Minibinder design against the CopZ zinc binding domain-containing protein

Target sequence: MSQFKTCPACGKIWLLRENFLKDAELSLVGYNVNFKQLELGLFLFNHTCGTTLAIPAGQFFDMYRGTIPAERMTDTPYCERHCKFQEDLSRCPVPCECAFVREIIQIIRNYPRGQRDLAPQG

Starting binder: NLNKKNQRVIKVKAKNGDTVLLHMYKEDGKYFFILFNLDTGEIEPFRQKKKTKKRAKGVLIDILELSFDVTEDEKKEYLKEFDSIQ

The two are predicted to dock like this:
Amino acid sequence: MSQFKTCPACGKIWLLRENFLKDAELSLVGYNVNFKQLELGLFLFNHTCGTTLAIPAGQFFDMYRGTIPAERMTDTPYCERHCKFQEDLSRCPVPCECAFVREIIQIIRNYPRGQRDLAPQG
Amino acid sequence: NLNKKNQRVIKVKAKNGDTVLLHMYKEDGKYFFILFNLDTGEIEPFRQKKKTKKRAKGVLIDILELSFDVTEDEKKEYLKEFDSIQ
Repeated sequence: MSQFKTCPACGKIWLLRENFLKDAELSLVGYNVNFKQLELGLFLFNHTCGTTLAIPAGQFFDMYRGTIPAERMTDTPYCERHCKFQEDLSRCPVPCECAFVREIIQIIRNYPRGQRDLAPQG
Repeated sequence: NLNKKNQRVIKVKAKNGDTVLLHMYKEDGKYFFILFNLDTGEIEPFRQKKKTKKRAKGVLIDILELSFDVTEDEKKEYLKEFDSIQ
């Protein structure tokens, strides 16, 4: 299979990642962190067909080009605990190994996918 | 209070060979998963606050494909188990 993702409920196919990222039918709604292997964490997307999709976060890691701190700050006093809450999509300002994934979340959330003037239809 | 109507537990094999109990339950009209890894003893709650049955089912389908070693027939059986939660 060469497609990027198939919807588990309605069967819609996104052949390329860019098709997925551009699609206004999808909304990033969650990030389930895998603290042992960050690439196996899950991004959760709601689809307008009424279901939620899960995709490994590692499929998006190449979108980040910055530095990644070597230290994990989880459970230290400096950690703001964003990674403890699945629906928390906020940036992490702490120099933590995990923070780059939250920058990827912003890239995905802000990905150009349609004009706002299309919304009045419905 | 959990009973046979509002929960299901299935035993599934992870792709890495671990045996996992997938606990699926309904609470206050929302659907949740908890993964109990029988080989490591780890517990992974997989909860979303606004998870309708349809949304939870989509996640279940995806995690069965991504994380577990299940046949198509097993997948259908596990989805029937999920669908039967009251």

All structures and binding effects described here were predicted by computer rather than measured at the bench.

1. The first candidate carried binder mutations K49R and D62Y. K49, in a loop, grazed target E87. D62, on helix 2, formed a salt bridge with target K5, packed against P8 and A54, and hydrogen-bonded to the A54 backbone. Predicted affinity was much lower than for the starting design, and no reliable pose emerged. Tyrosine is bulky and uncharged, so it probably could not replace the aspartate.

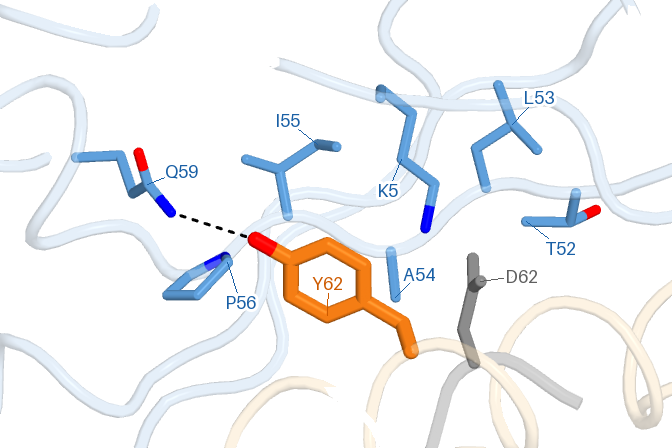
Binder D62Y near target K5, A54 and P56, with the old side chain gray, the new one orange and target residues blue. These views use one predicted model apiece and draw its polar contacts as dashes; a bond that most other predictions lack is treated as absent in the text.

2. Next came E42Q and K54R. Binder E42, on strand 4, made a salt bridge with target K36, while K54, on helix 2, hydrogen-bonded to target C49 and T51 and lay against G50. Computed binding went down sharply. The complex could not be modelled with confidence; losing the charge pair is one possible cause.

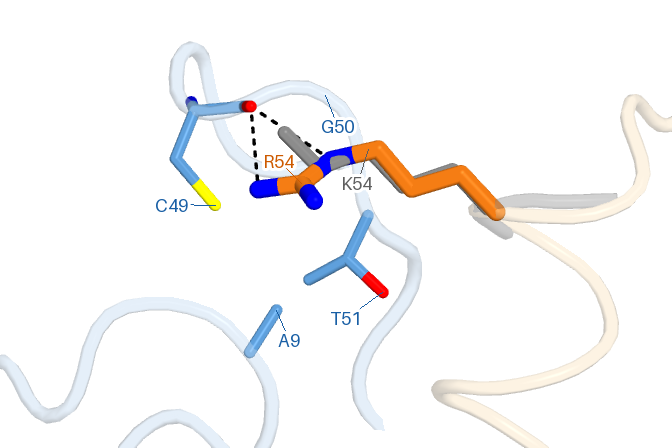
Binder K54R beside target C49, G50 and T51.

3. F46I and R55Q replaced a strand 4 ring resting on target N32 and L42 and a helix 2 arginine lying across target N46, T51 and T52. Predicted affinity was essentially unchanged. The isoleucine only brushed N32 and Q86, and the glutamine kept T51 and T52. Neither original side chain seemed indispensable at this stage.

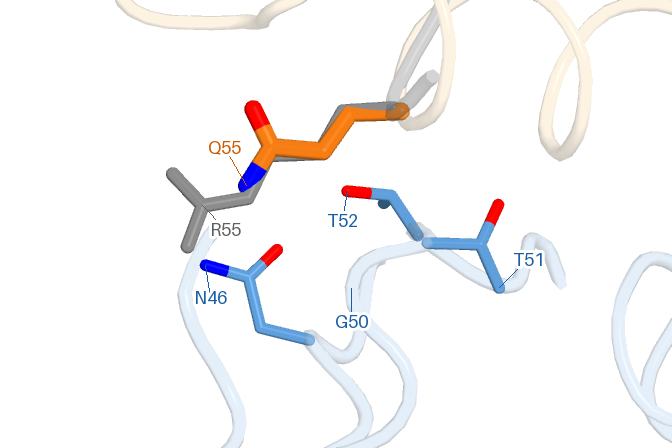
Binder R55Q with target N46, T51 and T52.

4. K50E, at a loop residue just reaching target E87, was paired with D62Y, at the partner of target K5. This was a far poorer predicted binder, with no trustworthy pose. A second collapse with D62Y cast suspicion on the tyrosine, though a glutamate near E87 could also be repelled.

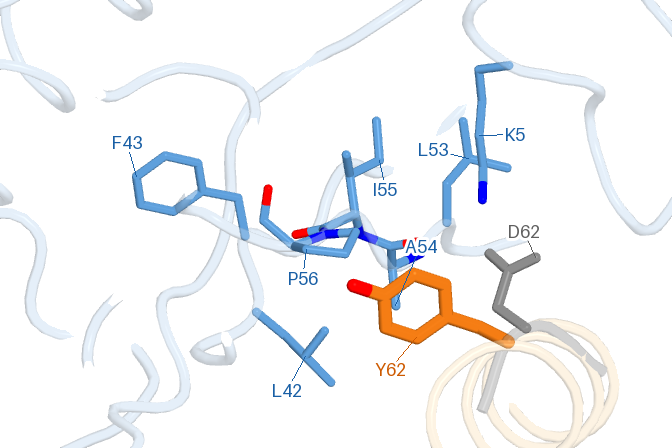
Binder D62Y near target K5 and A54, with the variant overlaid on the earlier design's pose.

5. This candidate combined P45F and K51L. Binder P45, on strand 4, made only glancing contact with target N32, and loop residue K51 had no persistent partner. Predicted binding was much stronger, and both mutations entered the running best. F45 packed against N32, L51 still had no steady contact, and binder F46 left target L42. The ring probably covered more surface, and removing proline may have suited the strand, but neither mutation was tested alone.

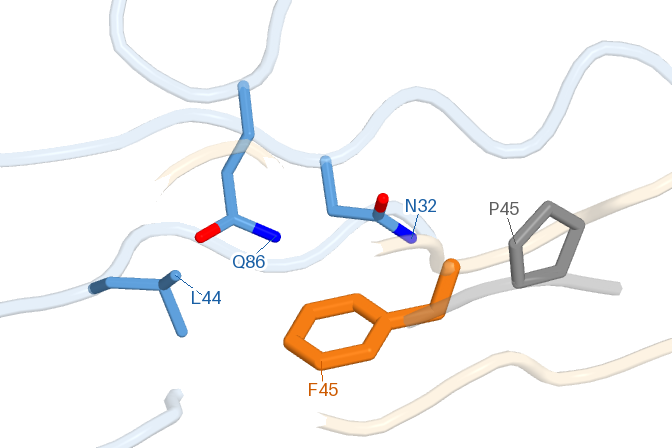
Binder P45F with target N32, L44 and Q86.

6. F45M and K49E altered the binder's ring on target N32 and its lysine against target E87. The pair was computed to be unfavorable. Methionine scarcely reached N32, and the new glutamate sat close to the like-charged E87. Thinner packing and repulsion may both have contributed.

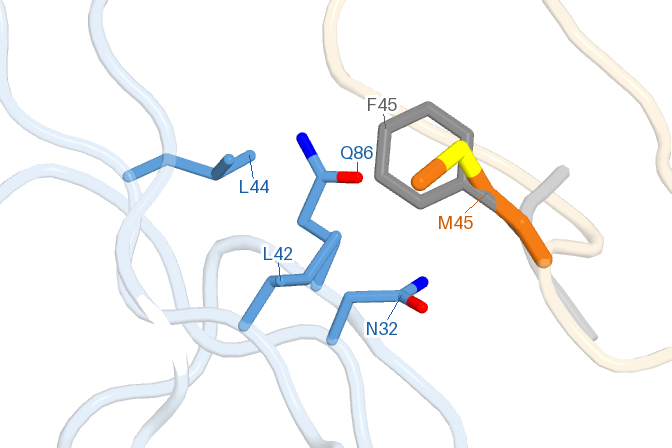
Binder F45M with target N32, L42 and L44.

7. R55K and L66F both fell on helix 2, where R55 lay over target N46, G50, T51 and T52, and L66 touched target A54 and P56. Predicted affinity was far lower. With no dependable pose, there were no contacts to show which mutation was responsible.

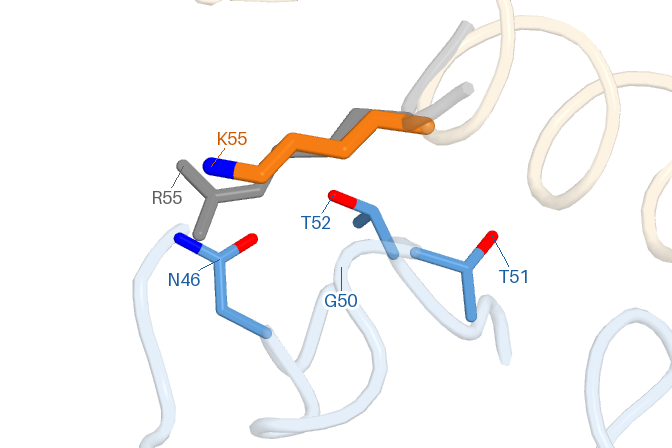
Binder R55K near target N46, G50, T51 and T52.

8. K49V changed the loop lysine resting on target E87, and S84A changed a helix 3 residue with no lasting target contact. Computed binding went up, and this became the running best. V49 packed against target Q86, and binder E42 against target K36, while binder Q48 lost Q86 and L66 lost target A54. A compact side chain may fit better beside Q86, although alanine could also have steadied helix 3.

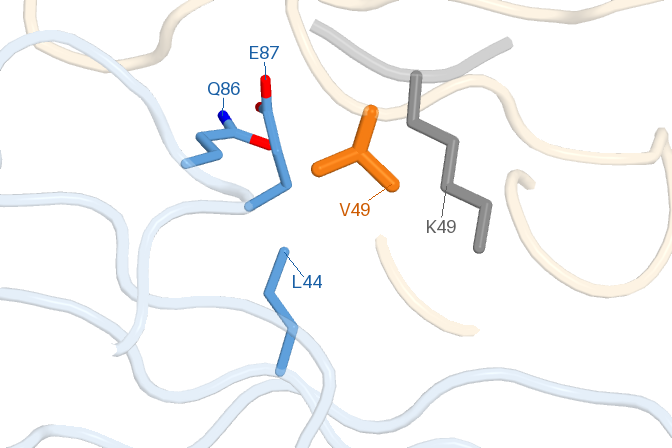
Binder K49V with target L44, Q86 and E87.

9. E42P was tried with R55K. Binder E42 lay against target K36, and R55 now hydrogen-bonded to target N46 and the T51 backbone as well as packing there. The result was a much poorer predicted binder. Proline hardly touched K36, and lysine kept only packing on T51 and T52. Backbone hydrogen bonds from binder E44 to target N32 and from F46 to target Q86 also vanished, suggesting that proline disturbed strand 4.

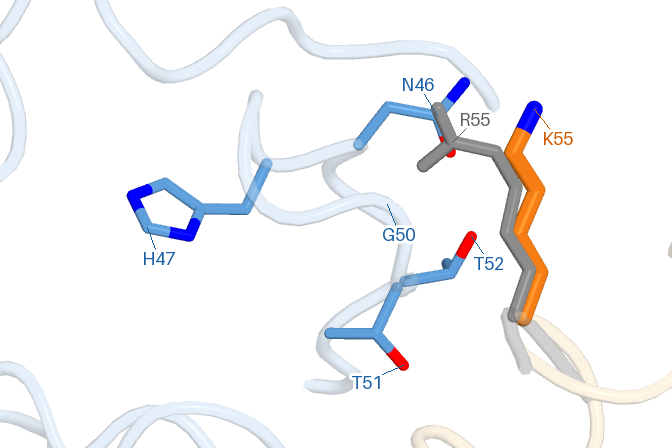
Binder R55K among target N46, G50, T51 and T52.

10. L51D and G58N changed two lightly engaged binder residues: L51 skimmed target T52, and G58, on helix 2, skimmed target P8, T51 and T52. Predicted binding was far weaker, and the pose was uncertain. Glycine may be what lets the helix approach closely, though the new loop charge could also have hurt.

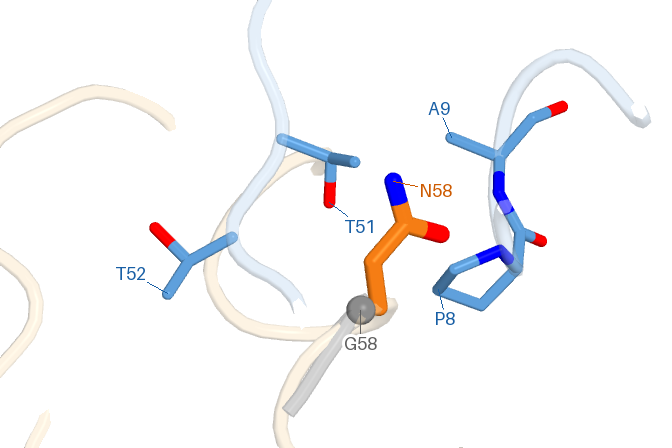
Binder G58N near target P8, T51 and T52, with the variant overlaid on the earlier design's pose.

11. K54R and D62E preserved both charges, at the binder residues that held target C49 to T51 and target K5, P8 and A54, respectively. Predicted affinity was lower. Arginine kept C49 and G50 but lost T51. Glutamate kept the salt bridge and A54 but traded P8 for L53, and strand 4 lost contacts with target N32 and K36. The larger side chains probably shifted the binder, so charge alone seemed insufficient.

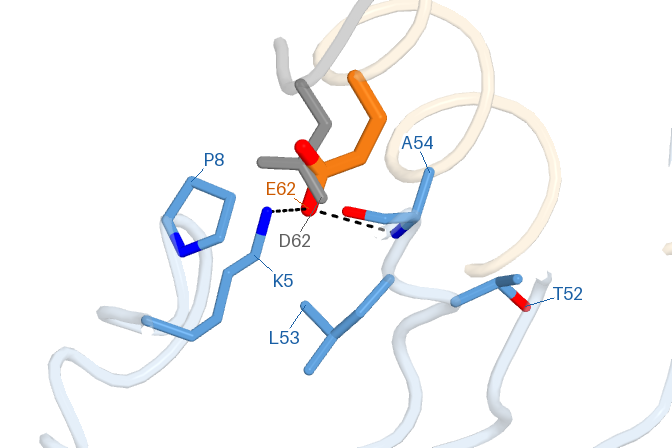
Binder D62E with target K5, P8, L53 and A54.

12. K54F and G58V put hydrophobic side chains in place of the lysine bonded to the target C49 backbone and the glycine near target P8, T51 and T52. Computed binding dropped steeply, leaving no credible pose. Phenylalanine cannot donate the lysine's side-chain hydrogen bond, and valine may have crowded the helix off the target.

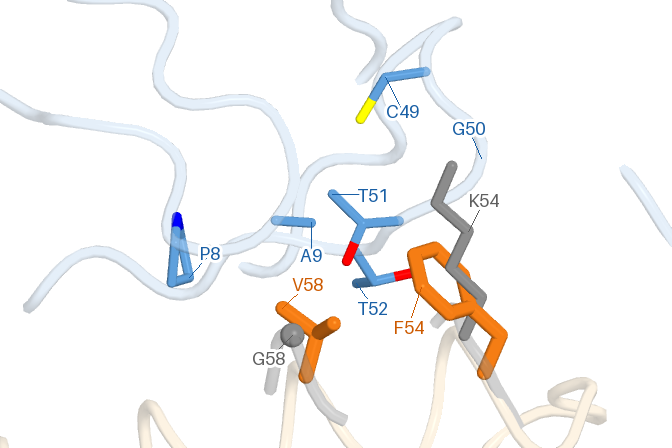
Binder K54F and G58V near target P8, C49, G50, T51 and T52.

13. F45Y came with I63W. Binder F45 was then packed against target N32, L42, L44 and Q86, and I63, on helix 2, against L42. The combination was computed to be strongly unfavorable. Tyrosine only grazed Q86, tryptophan found no steady partner, and strand 4 lost its backbone bonds to N32 and Q86. The added bulk may not have fitted around L42.

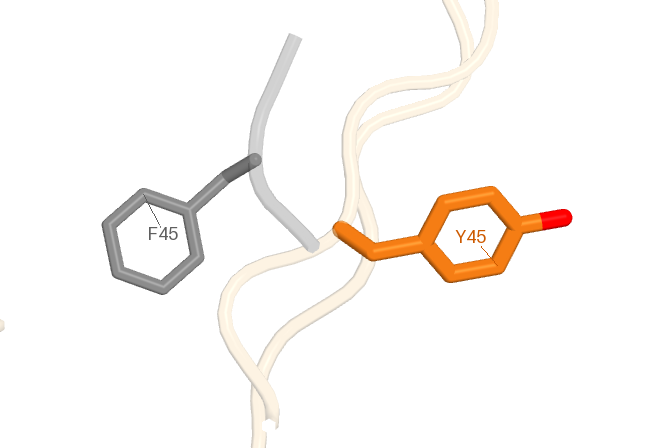
Binder F45Y, with the old binder overlaid on the new pose and no target residue near enough to draw.

14. F45Y, at the ring on target N32, L42, L44 and Q86, was next paired with D62G, at the aspartate on target K5, P8 and A54. Predicted binding was weaker. Tyrosine again made only faint contacts, the same backbone bonds disappeared, and glycine merely brushed A54. The repeated pattern suggested that the hydroxyl was unwelcome at position 45. Glycine gave up the salt bridge but added no bulk, which may have limited the damage.

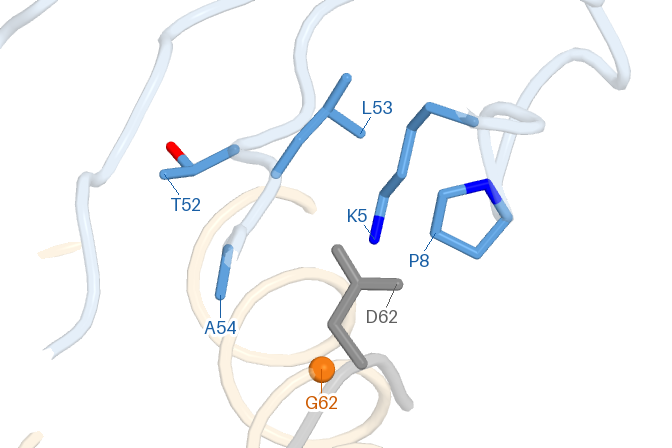
Binder D62G with target K5, P8 and A54.

15. F46E and Q48L both lay on strand 4. Binder F46 made backbone hydrogen bonds with target N32 and Q86 and packed on Q86, while Q48 rested on target F85. This was a better predicted binder and took over as the running best. E46 had no steady target contact, whereas L48 packed on target N32 and L42. Binder F45 gained target N34 but lost L44, L51 reached target T52, and E42 regained its salt bridge with K36. The strand apparently resettled, with leucine covering the L42 patch and glutamate left to solvent.

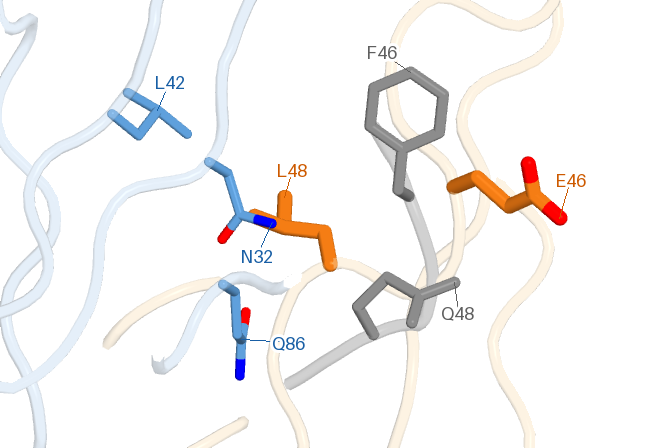
Binder Q48L and F46E with target N32, L42 and Q86, the old binder overlaid on the new pose.

16. G58N and D62V changed the helix 2 glycine near target P8, T51 and T52 and the aspartate paired with target K5. Predicted affinity was much lower. Asparagine packed on P8 and hydrogen-bonded to T51, but valine retained only A54. Binder K54 lost target G50 and T51, and L48 lost target L42. The new contacts probably could not repay the missing salt bridge and the apparent shift of the helix.

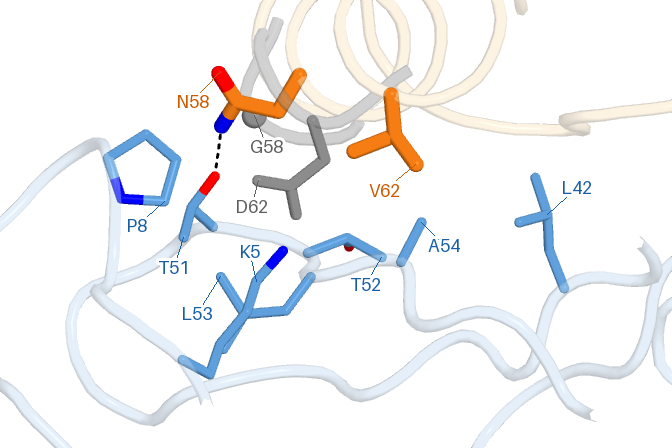
Binder D62V and G58N with target K5, P8, T51 and A54.

17. L48M and V59A involved the leucine on target N32 and L42 and a helix 2 valine that packed on target T52 and shared a backbone hydrogen bond with it. Computed binding went down a long way. Methionine touched only N32, and alanine kept the hydrogen bond but lost the packing. Reduced hydrophobic contact at either site could account for this.

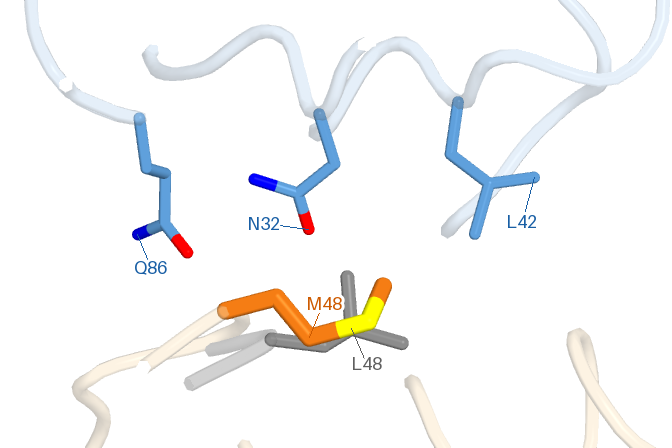
Binder L48M with target N32, L42 and Q86.

18. K50Y, at a loop lysine just touching target Q86, accompanied D62L, at the aspartate bound to target K5 and A54. Predicted binding was much weaker, and no convincing pose was found. Leucine resembles aspartate in shape but can form neither its salt bridge nor its side-chain hydrogen bond, which was the likelier cause.

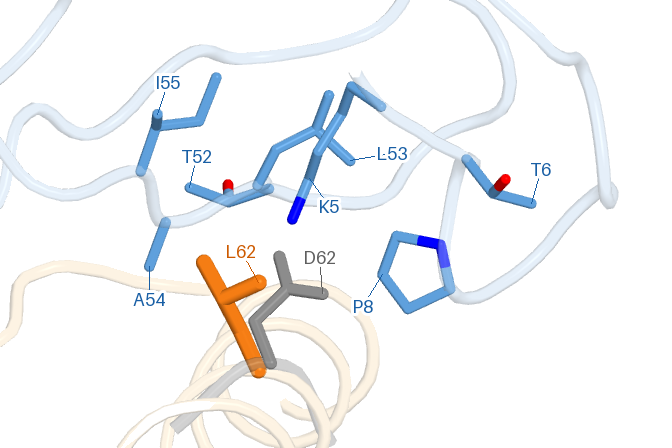
Binder D62L near target K5, P8 and A54, with the variant overlaid on the earlier design's pose.

19. L48M, at the leucine on target N32 and L42, was combined with L66F, at the leucine on target P56. Computed binding stayed about level, and the running best was retained. Methionine kept both partners, and phenylalanine spread over target L42, A54, I55 and P56, though the contacts do not explain why this brought no gain. Tolerance of this pair pointed toward V59A in candidate 17 and R55K in candidate 7 as the more harmful mutations.

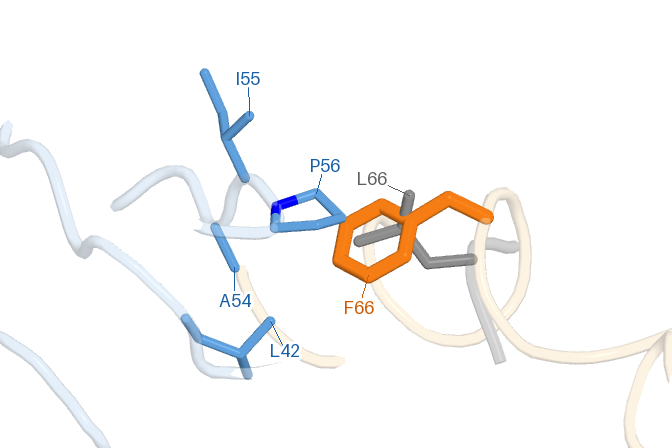
Binder L66F with target L42, A54, I55 and P56.

The best design overall was candidate 15, carrying P45F, F46E, Q48L, K49V, K51L and S84A. Its interface was modelled with confidence, and its predicted affinity was much higher than that of the starting design.

Final binder: NLNKKNQRVIKVKAKNGDTVLLHMYKEDGKYFFILFNLDTGEIEFERLVKLTKKRAKGVLIDILELSFDVTEDEKKEYLKEFDAIQ

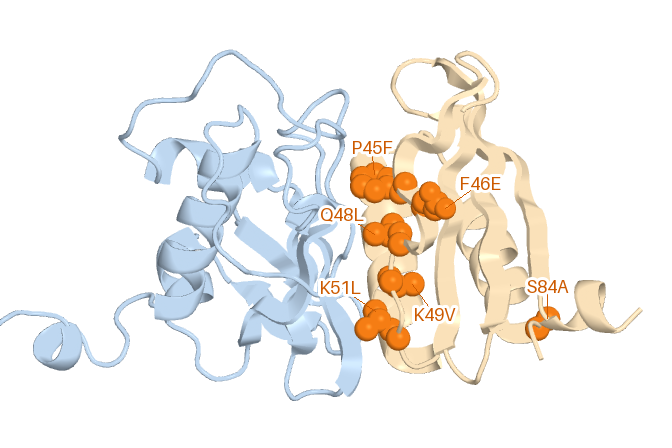
The whole final complex, with the target pale blue, the binder pale orange and side chains that differ from the start as orange spheres.

The predictions favor a binder that holds the target's C49 to P56 stretch, along with K5 and P8, through helix 2. That means aspartate at binder position 62 for target K5 and the A54 backbone, lysine at 54 for the C49 backbone, glycine at 58 for close approach, and valine at 59 against T52. Arginine at 55 suits target N46 and T51, although glutamine was tolerated early on. Hydrophobic side chains at 61 and 66 cover target P8 and P56.

On strand 4, the predictions favor phenylalanine at 45 and leucine at 48 over target N32 and L42, with glutamate at 42 facing K36 and valine at 49 near Q86. They disfavor replacing D62, enlarging G58, shrinking V59, swapping lysine and arginine at 54 or 55, putting proline at 42 or tyrosine at 45, and placing acids near target E87. Because mutations were always made in pairs, each of these preferences is an inference.